Q: How does a minibinder grip a glycine-rich beta strand flanked by both acidic and basic side chains? The site belongs to a lipocalin-like domain-containing protein from Bacillaceae.

Target: MKRFMLFIILLFVLSACQSEPPKTKFIGETENWKAIAEVKTEEKKNKFILQYKGNEINSIGEFEFKLSSSNGQWGMGAIELNSDGTFKEENKNADTLSIFKASEKNVTIKWNDKEETFSLN

Starting binder: QKRFVIKIKIYDSEGTVVLYFRVNLPAKDRKDAEEKARKIARRLLREQRKKDPKKEYIAWIIAIAED

In silico complex, binder last:
């Protein structure tokens, strides 16, 4: 009887090890910027979108961003917003997907001698 | 002026890439683009070292291509 009870307890422990599916969409914003990253794991890429939240889109000029975590960083410089105030990039570098496995991820944006950093959740 | 796509990687002492960075910038010619790429790589390396001063990092310019 003790052996069957131990076996049943072990089965419950195995069932309790189910994890939630991996999060594939990460969003963050600050006063001036909104960022969305969508991970497409099967395609080994991510879609990254920046939106300027202000009214003076033409005043932004060239800017730089860096997406950072303990598992690595990816960035681009000398980029410009589209006329609708967005920047969109599909990153096909599979090595950068590890960034999204970290529990803490942030974006740093540098423009016009300004800098903002915010979390992606 | 011409435009060049520049790709830079930073490695840690274990050979792991810790930063992928791409920039598209104006330059007179390839020689000028290479000099600008080195300046960017040095800046990125300094920023990386500030984050973790105890680790060793190297920067590598992996591509310079006219756009």
């Amino acid at each position: 009887m003790k052996r069957f009870m131990l076996f049943i307890i072990l089965l419950f422990v195995l069932s309790a090890c189910q994890s939630e599916p991996p999060k594939t969409k990460f969003i963050g914003e600050t006063e001036n910027w909104k960022a969305i990253a969508e991970v497409k794991t099967e395609e080994k890429k991510n879609k990254f979108i920046l939106q300027y939240k202000g009214n003076e889109i033409n005043s932004i000029g060239e800017f730089e961003f860096k997406l950072s975590s303990s598992n690595g960083q990816w960035g681009m410089g000398a980029i410009e917003l589209n006329s609708d105030g967005t920047f969109k990039e599909e990153n096909k570098n599979a090595d950068t997907l590890s960034i999204f496995k970290a529990s803490e991820k942030n974006v740093t944006i540098k423009w016009n001698d300004k800098e903002e950093t915010f979390s992606l959740n | 002026q011409k435009r060049f796509v520049i790709k830079i990687k930073i490695y840690d002492s274990e050979g792991t890439v810790v930063l992928y960075f791409r920039v598209n910038l104006p330059a007179k010619d390839r020689k000028d683009a290479e000099e600008k790429a080195r300046k960017i790589a040095r800046r990125l390396l300094r920023e990386q070292r500030k984050k973790d001063p105890k680790k060793e990092y190297i920067a590598w310019i992996i591509a310079i291509a006219e756009d």

A: The binder's second strand pairs with the backbone of target Q73, G75 and G77, while its first helix meets target E64, K66, Q73 and K110. Every structure and outcome here is computed, with effects judged by comparing predicted interfaces rather than by measurement. Each mutant builds on the incumbent, the best design so far.

Q: Is binding impaired by R22Y on the binder's strand with L44T on its helix?

A: Yes, severely, in the prediction. R22 packs on target M76 and forms a salt bridge with E89. Neutral Y22 lies against K66 and Q73 instead, in a different pose, and T44 loses leucine's light touch on K66. Either swap could be responsible.

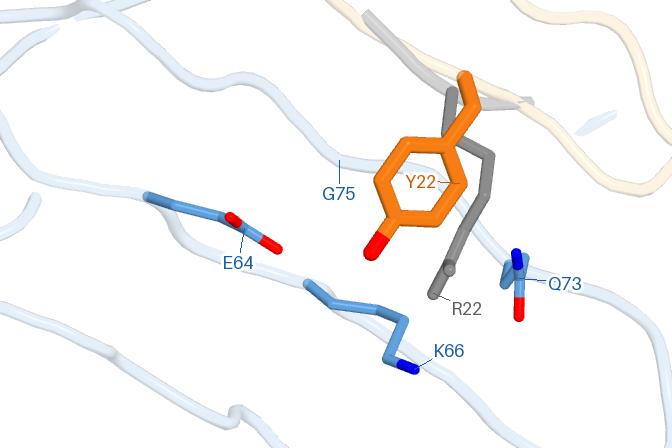
R22Y near target E64, K66, Q73 and G75, with the old binder overlaid on the new pose (old side chain gray, new orange, target residues blue). These views use one predicted model apiece and draw its polar contacts as dashes; the text goes by what most predictions agree on, which may be fewer bonds.

Q: Suppose L19T and E47D were present. Would this become a poorer binder?

A: Yes, a far poorer one by prediction, with no reliable pose. Strand residue L19 normally rests on target K66, Q73 and W74, and helix residue E47 bridges to K66 and K110. The shorter replacements may not reach.

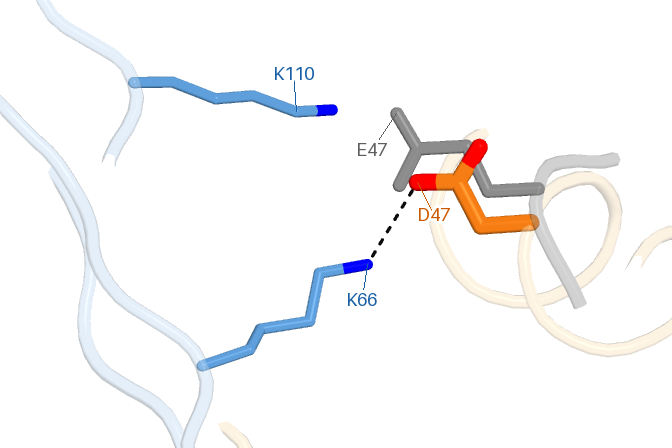
E47D with target K66 and K110.

Q: Is F21M with R22T an upgrade over the incumbent?

A: No, it's a large predicted downgrade. F21 covers target E64, G75, M76 and G77, and methionine misses G77. T22 keeps the backbone bonds but not the E89 bridge, and binder V23 leaves A78. A flat ring probably covers glycines better than a flexible chain.

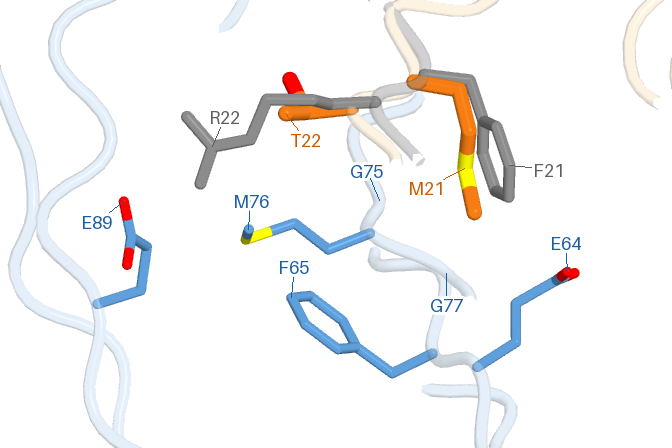
F21M and R22T with target E64, G75, M76, G77 and E89.

Q: Can you tell me whether Y20R, N24R and P26K, all on the pairing strand, damage the interface?

A: No, they likely benefit binding, and this becomes the incumbent. R20 keeps tyrosine's backbone bonds and its contact with target D95, though not T96, and binder F21 gains K66. R24 only grazes G77 and A78, as asparagine does, and position 26 has no stable partner. Positive charge may suit acidic D95, but no swap is isolated.

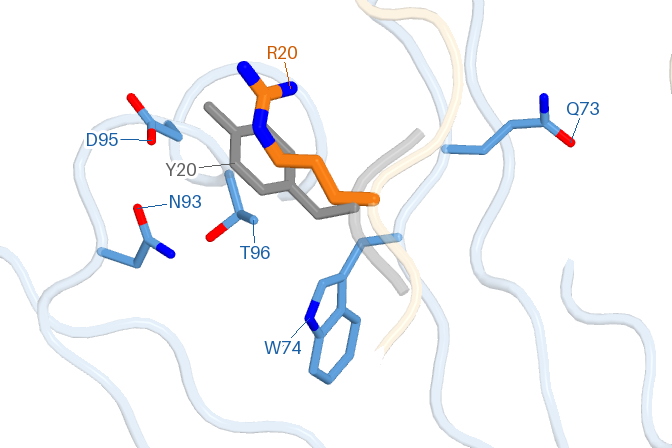
Y20R with target Q73, D95 and T96.

Q: Suppose someone swapped in L19K and R22E. Would that be an upgrade?

A: No, a steep predicted downgrade, without a trustworthy pose. In the incumbent's arrangement, K19 would face target K66 and E22 would face E89, so like charges plausibly repel at both.

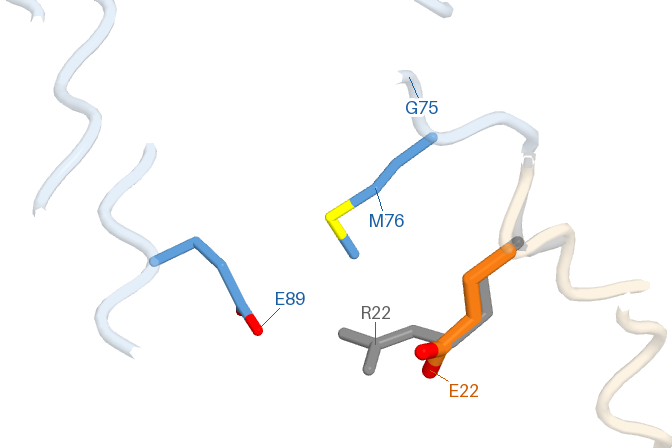
R22E overlaid on the earlier pose, with target G75, M76 and E89.

Q: Which direction does affinity move with I6A and Q48E?

A: Upward in the prediction, and both carry forward. Position 6, on the first strand, has no lasting target contact. On the helix, E48 hydrogen-bonds to target Q73 just as glutamine does. Binder R24 gains a backbone bond to G77, while F21 loses K66. The extended pairing may help, though neither swap clearly explains it.

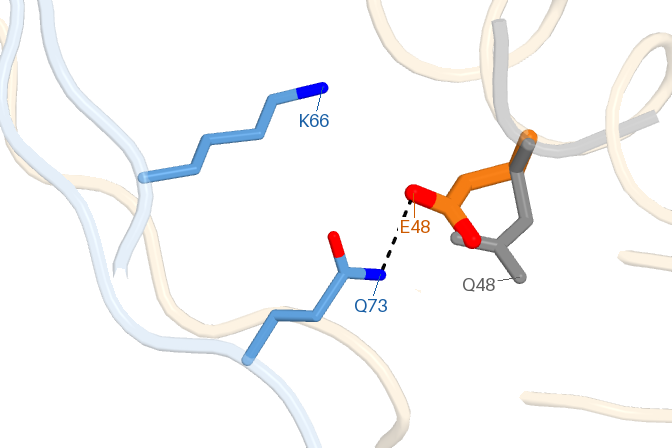
Q48E with target K66 and Q73.

Q: Is binding impaired by F21H, R22Q and L44M?

A: Yes, the predicted loss is large. H21 hydrogen-bonds to the backbone of target G75 and G77 but no longer packs on E64 or G77. Q22 lacks the E89 bridge, and M44 loses the faint K66 contact. The new polar bonds seemingly cannot repay these losses.

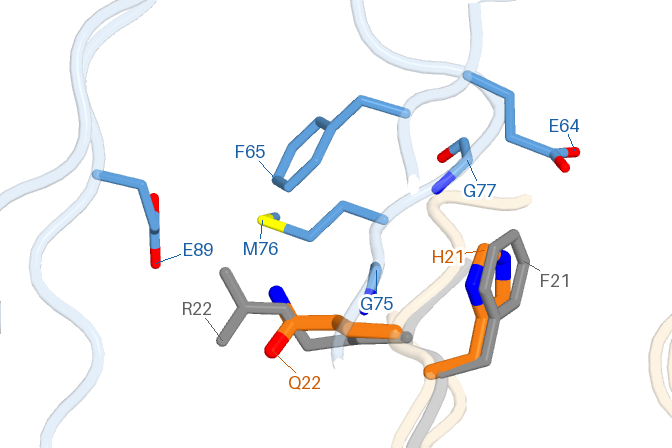
F21H and R22Q with target E64, G75, M76, G77 and E89.

Q: Suppose the helix carried K36R and K51R. Would it bind more poorly?

A: No, it's predicted to be about as good, and the incumbent stays. Position 36 has no regular partner. R51 gives up lysine's hydrogen bond to target Q73 but also its closeness to positive K66, which may even out.

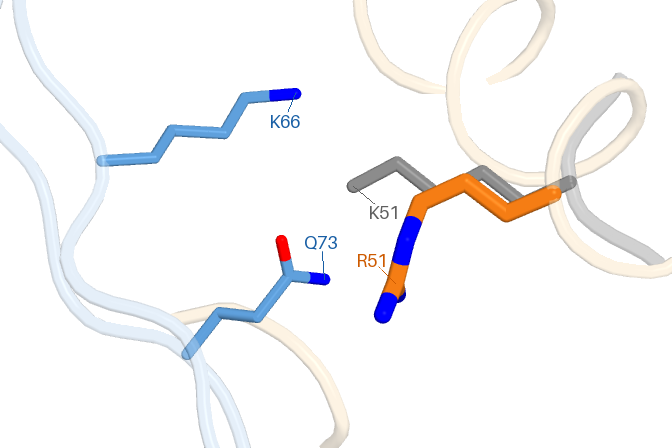
K51R with target K66 and Q73.

Q: Is R22Y with L44I and E48H an upgrade over the incumbent?

A: No, it's a predicted downgrade. Y22 trades target M76 and E89 for W74, which binder L19 also picks up, and R24 takes over E89. I44 loses its touch on K66 and H48 merely brushes Q73. The binder's E47 bridge to K66 and K51 bond to Q73 also go, so a loosened helix may contribute.

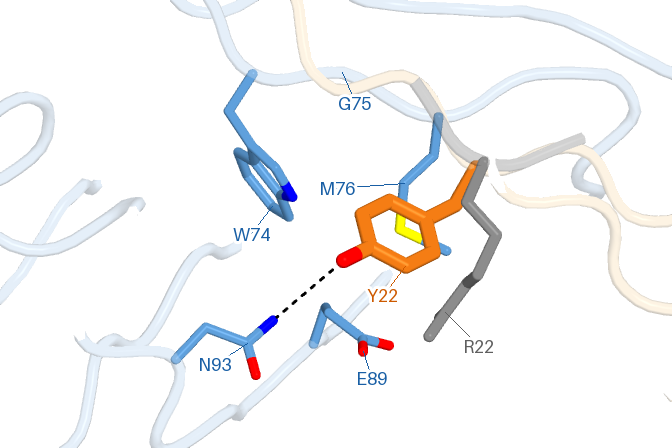
R22Y with target W74, M76 and E89.

Q: Can you tell me whether F21L, E48D and K51L damage the interface?

A: Yes, binding likely suffers badly, and no dependable pose emerges. Leucine removes the ring over the target's glycines, while the helix swaps shorten or remove side chains that bond to Q73. Their shares can't be separated.

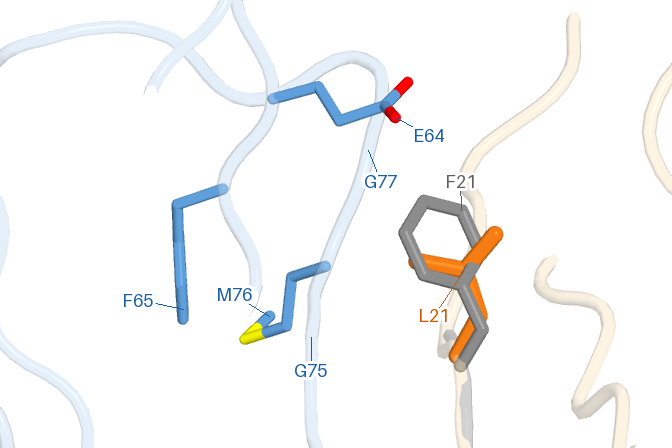
F21L overlaid on the earlier pose, with target E64, G75, M76 and G77.

Q: Suppose someone swapped in L19I, R20N and E48F. Would that be an upgrade?

A: No, a large predicted downgrade. I19 keeps leucine's partners, but the shorter N20 loses target D95, and F48 rests on Q73 without hydrogen-bonding. Binder V18 also loses a bond to Q73. A new bridge from binder K9 to D95 apparently doesn't compensate.

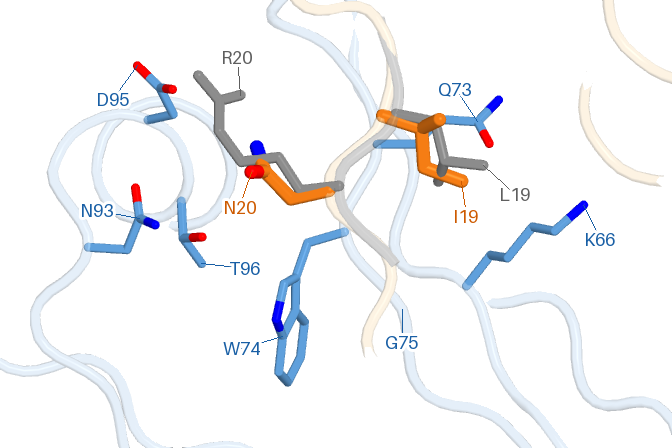
R20N and L19I with target K66, Q73 and D95.

Q: Which direction does affinity move with L19S and R22T?

A: Sharply downward, as modelled. Little S19 hydrogen-bonds to target Q73 but leaves K66, and binder V18 loses a bond to Q73. T22 cedes E89 to R24. Although F21 gains K66, leucine's nonpolar bulk may be missed.

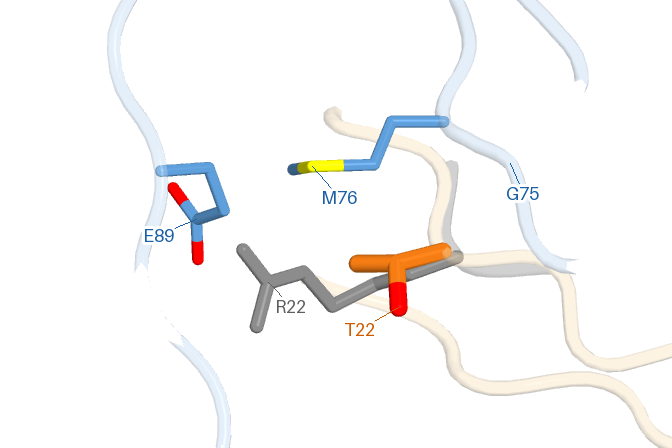
R22T with target G75, M76 and E89.

Q: Is binding impaired by L19F, F21Y and K26E?

A: Yes, heavily in the prediction, with no credible pose. Larger side chains at 19 and 21 might crowd the target's strands, and E26 puts an acid where lysine skims target E62. Without a pose, these remain guesses.

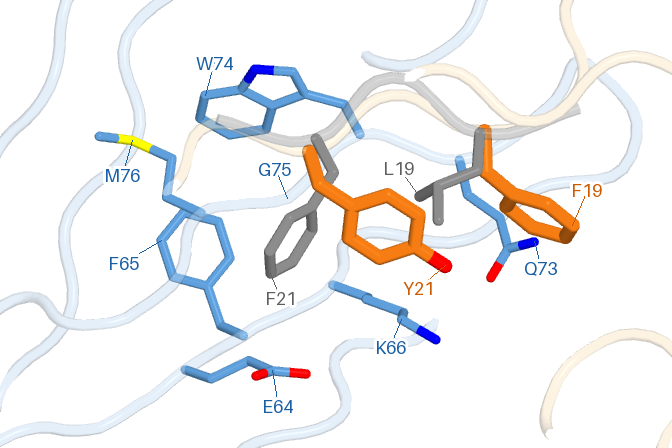
F21Y and L19F overlaid on the earlier pose, with target E64, K66, Q73 and G75.

Q: Suppose F21W, R43I and E47A were present. Would this become a poorer binder?

A: Yes, a far poorer one by prediction. W21 keeps phenylalanine's partners, but the helix loses R43's salt bridge to target E64 and E47's to K66 and K110. That makes the lost charges the likelier cause, without clearing tryptophan.

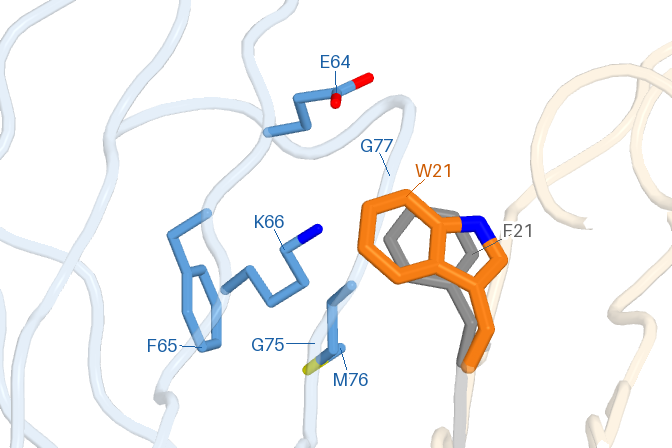
F21W with target E64, G75, M76 and G77.

Q: Is R22L with V23A and K51R an upgrade over the incumbent?

A: No, it's a predicted sideways move, so the incumbent stays. L22 keeps the backbone bonds and target M76 but not E89. A23 hardly reaches G77, and R51 only skims S68 and Q73. Meanwhile binder R24 bridges to E89, K26 bridges to E80, and L19 gains W74. R22 thus looks replaceable, though the R24 bridge alone can't explain why, since it also appears in losing mutants.

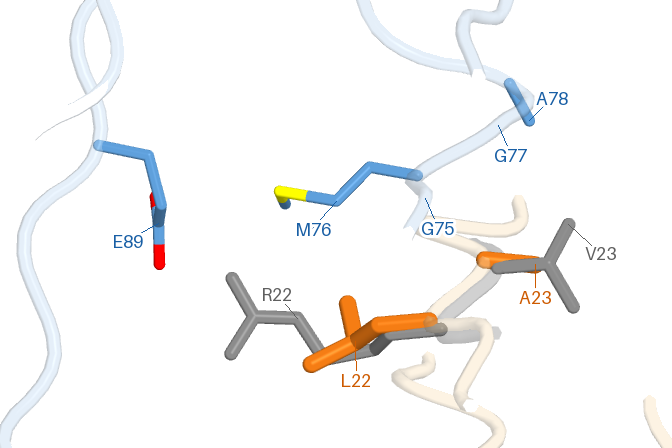
R22L and V23A with target M76, G77 and E89.

Q: Can you tell me whether R20E, E47Q and K51P damage the interface?

A: Yes, binding likely suffers greatly, and the pose is uncertain. E20 would bring negative charge toward target D95, Q47 cannot form salt bridges with the lysines, and proline may distort the helix.

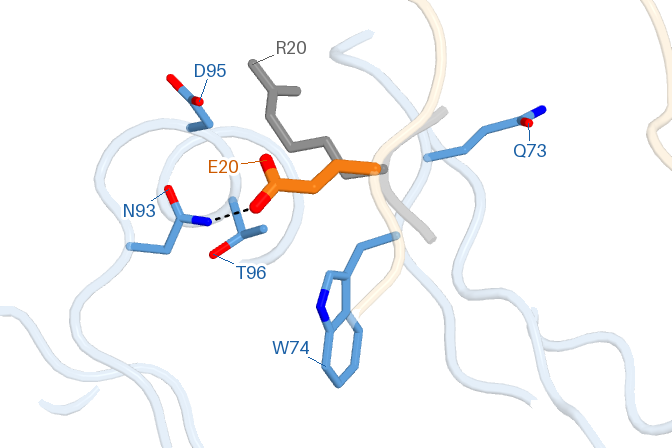
R20E with target Q73, D95 and T96.

Q: Which design comes out best?

A: The one carrying I6A, Y20R, N24R, P26K and Q48E. It is predicted to bind far better than the start, with a confidently modelled interface.

Final binder: QKRFVAKIKIYDSEGTVVLRFRVRLKAKDRKDAEEKARKIARRLLREERKKDPKKEYIAWIIAIAED

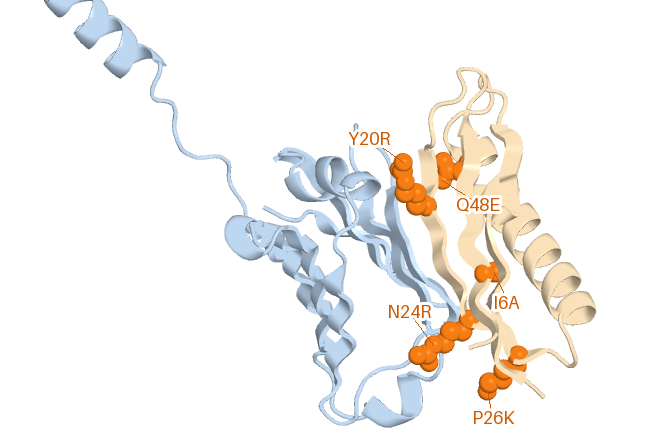
The final complex, with the target pale blue, the binder pale orange and the changed side chains as orange spheres.

Q: What does this target want from a binder?

A: The predictions favor a strand that pairs through binder positions 18, 20, 22 and 24 with target Q73, G75 and G77. They favor leucine at 19 against K66 and Q73, phenylalanine at 21 over the glycines, and arginine at 20 near D95. Position 22 suits a side chain that packs on M76, with arginine there or at 24 reaching E89. On the helix, they favor positive 43 facing E64, glutamate at 47 for K66 and K110, and a hydrogen-bonding side chain at 48 for Q73.

They disfavor acids at 20 or 22, polar replacements at 19 or 21, and removing the helix's salt bridges. Because the swaps come in groups, each single-position preference is an inference.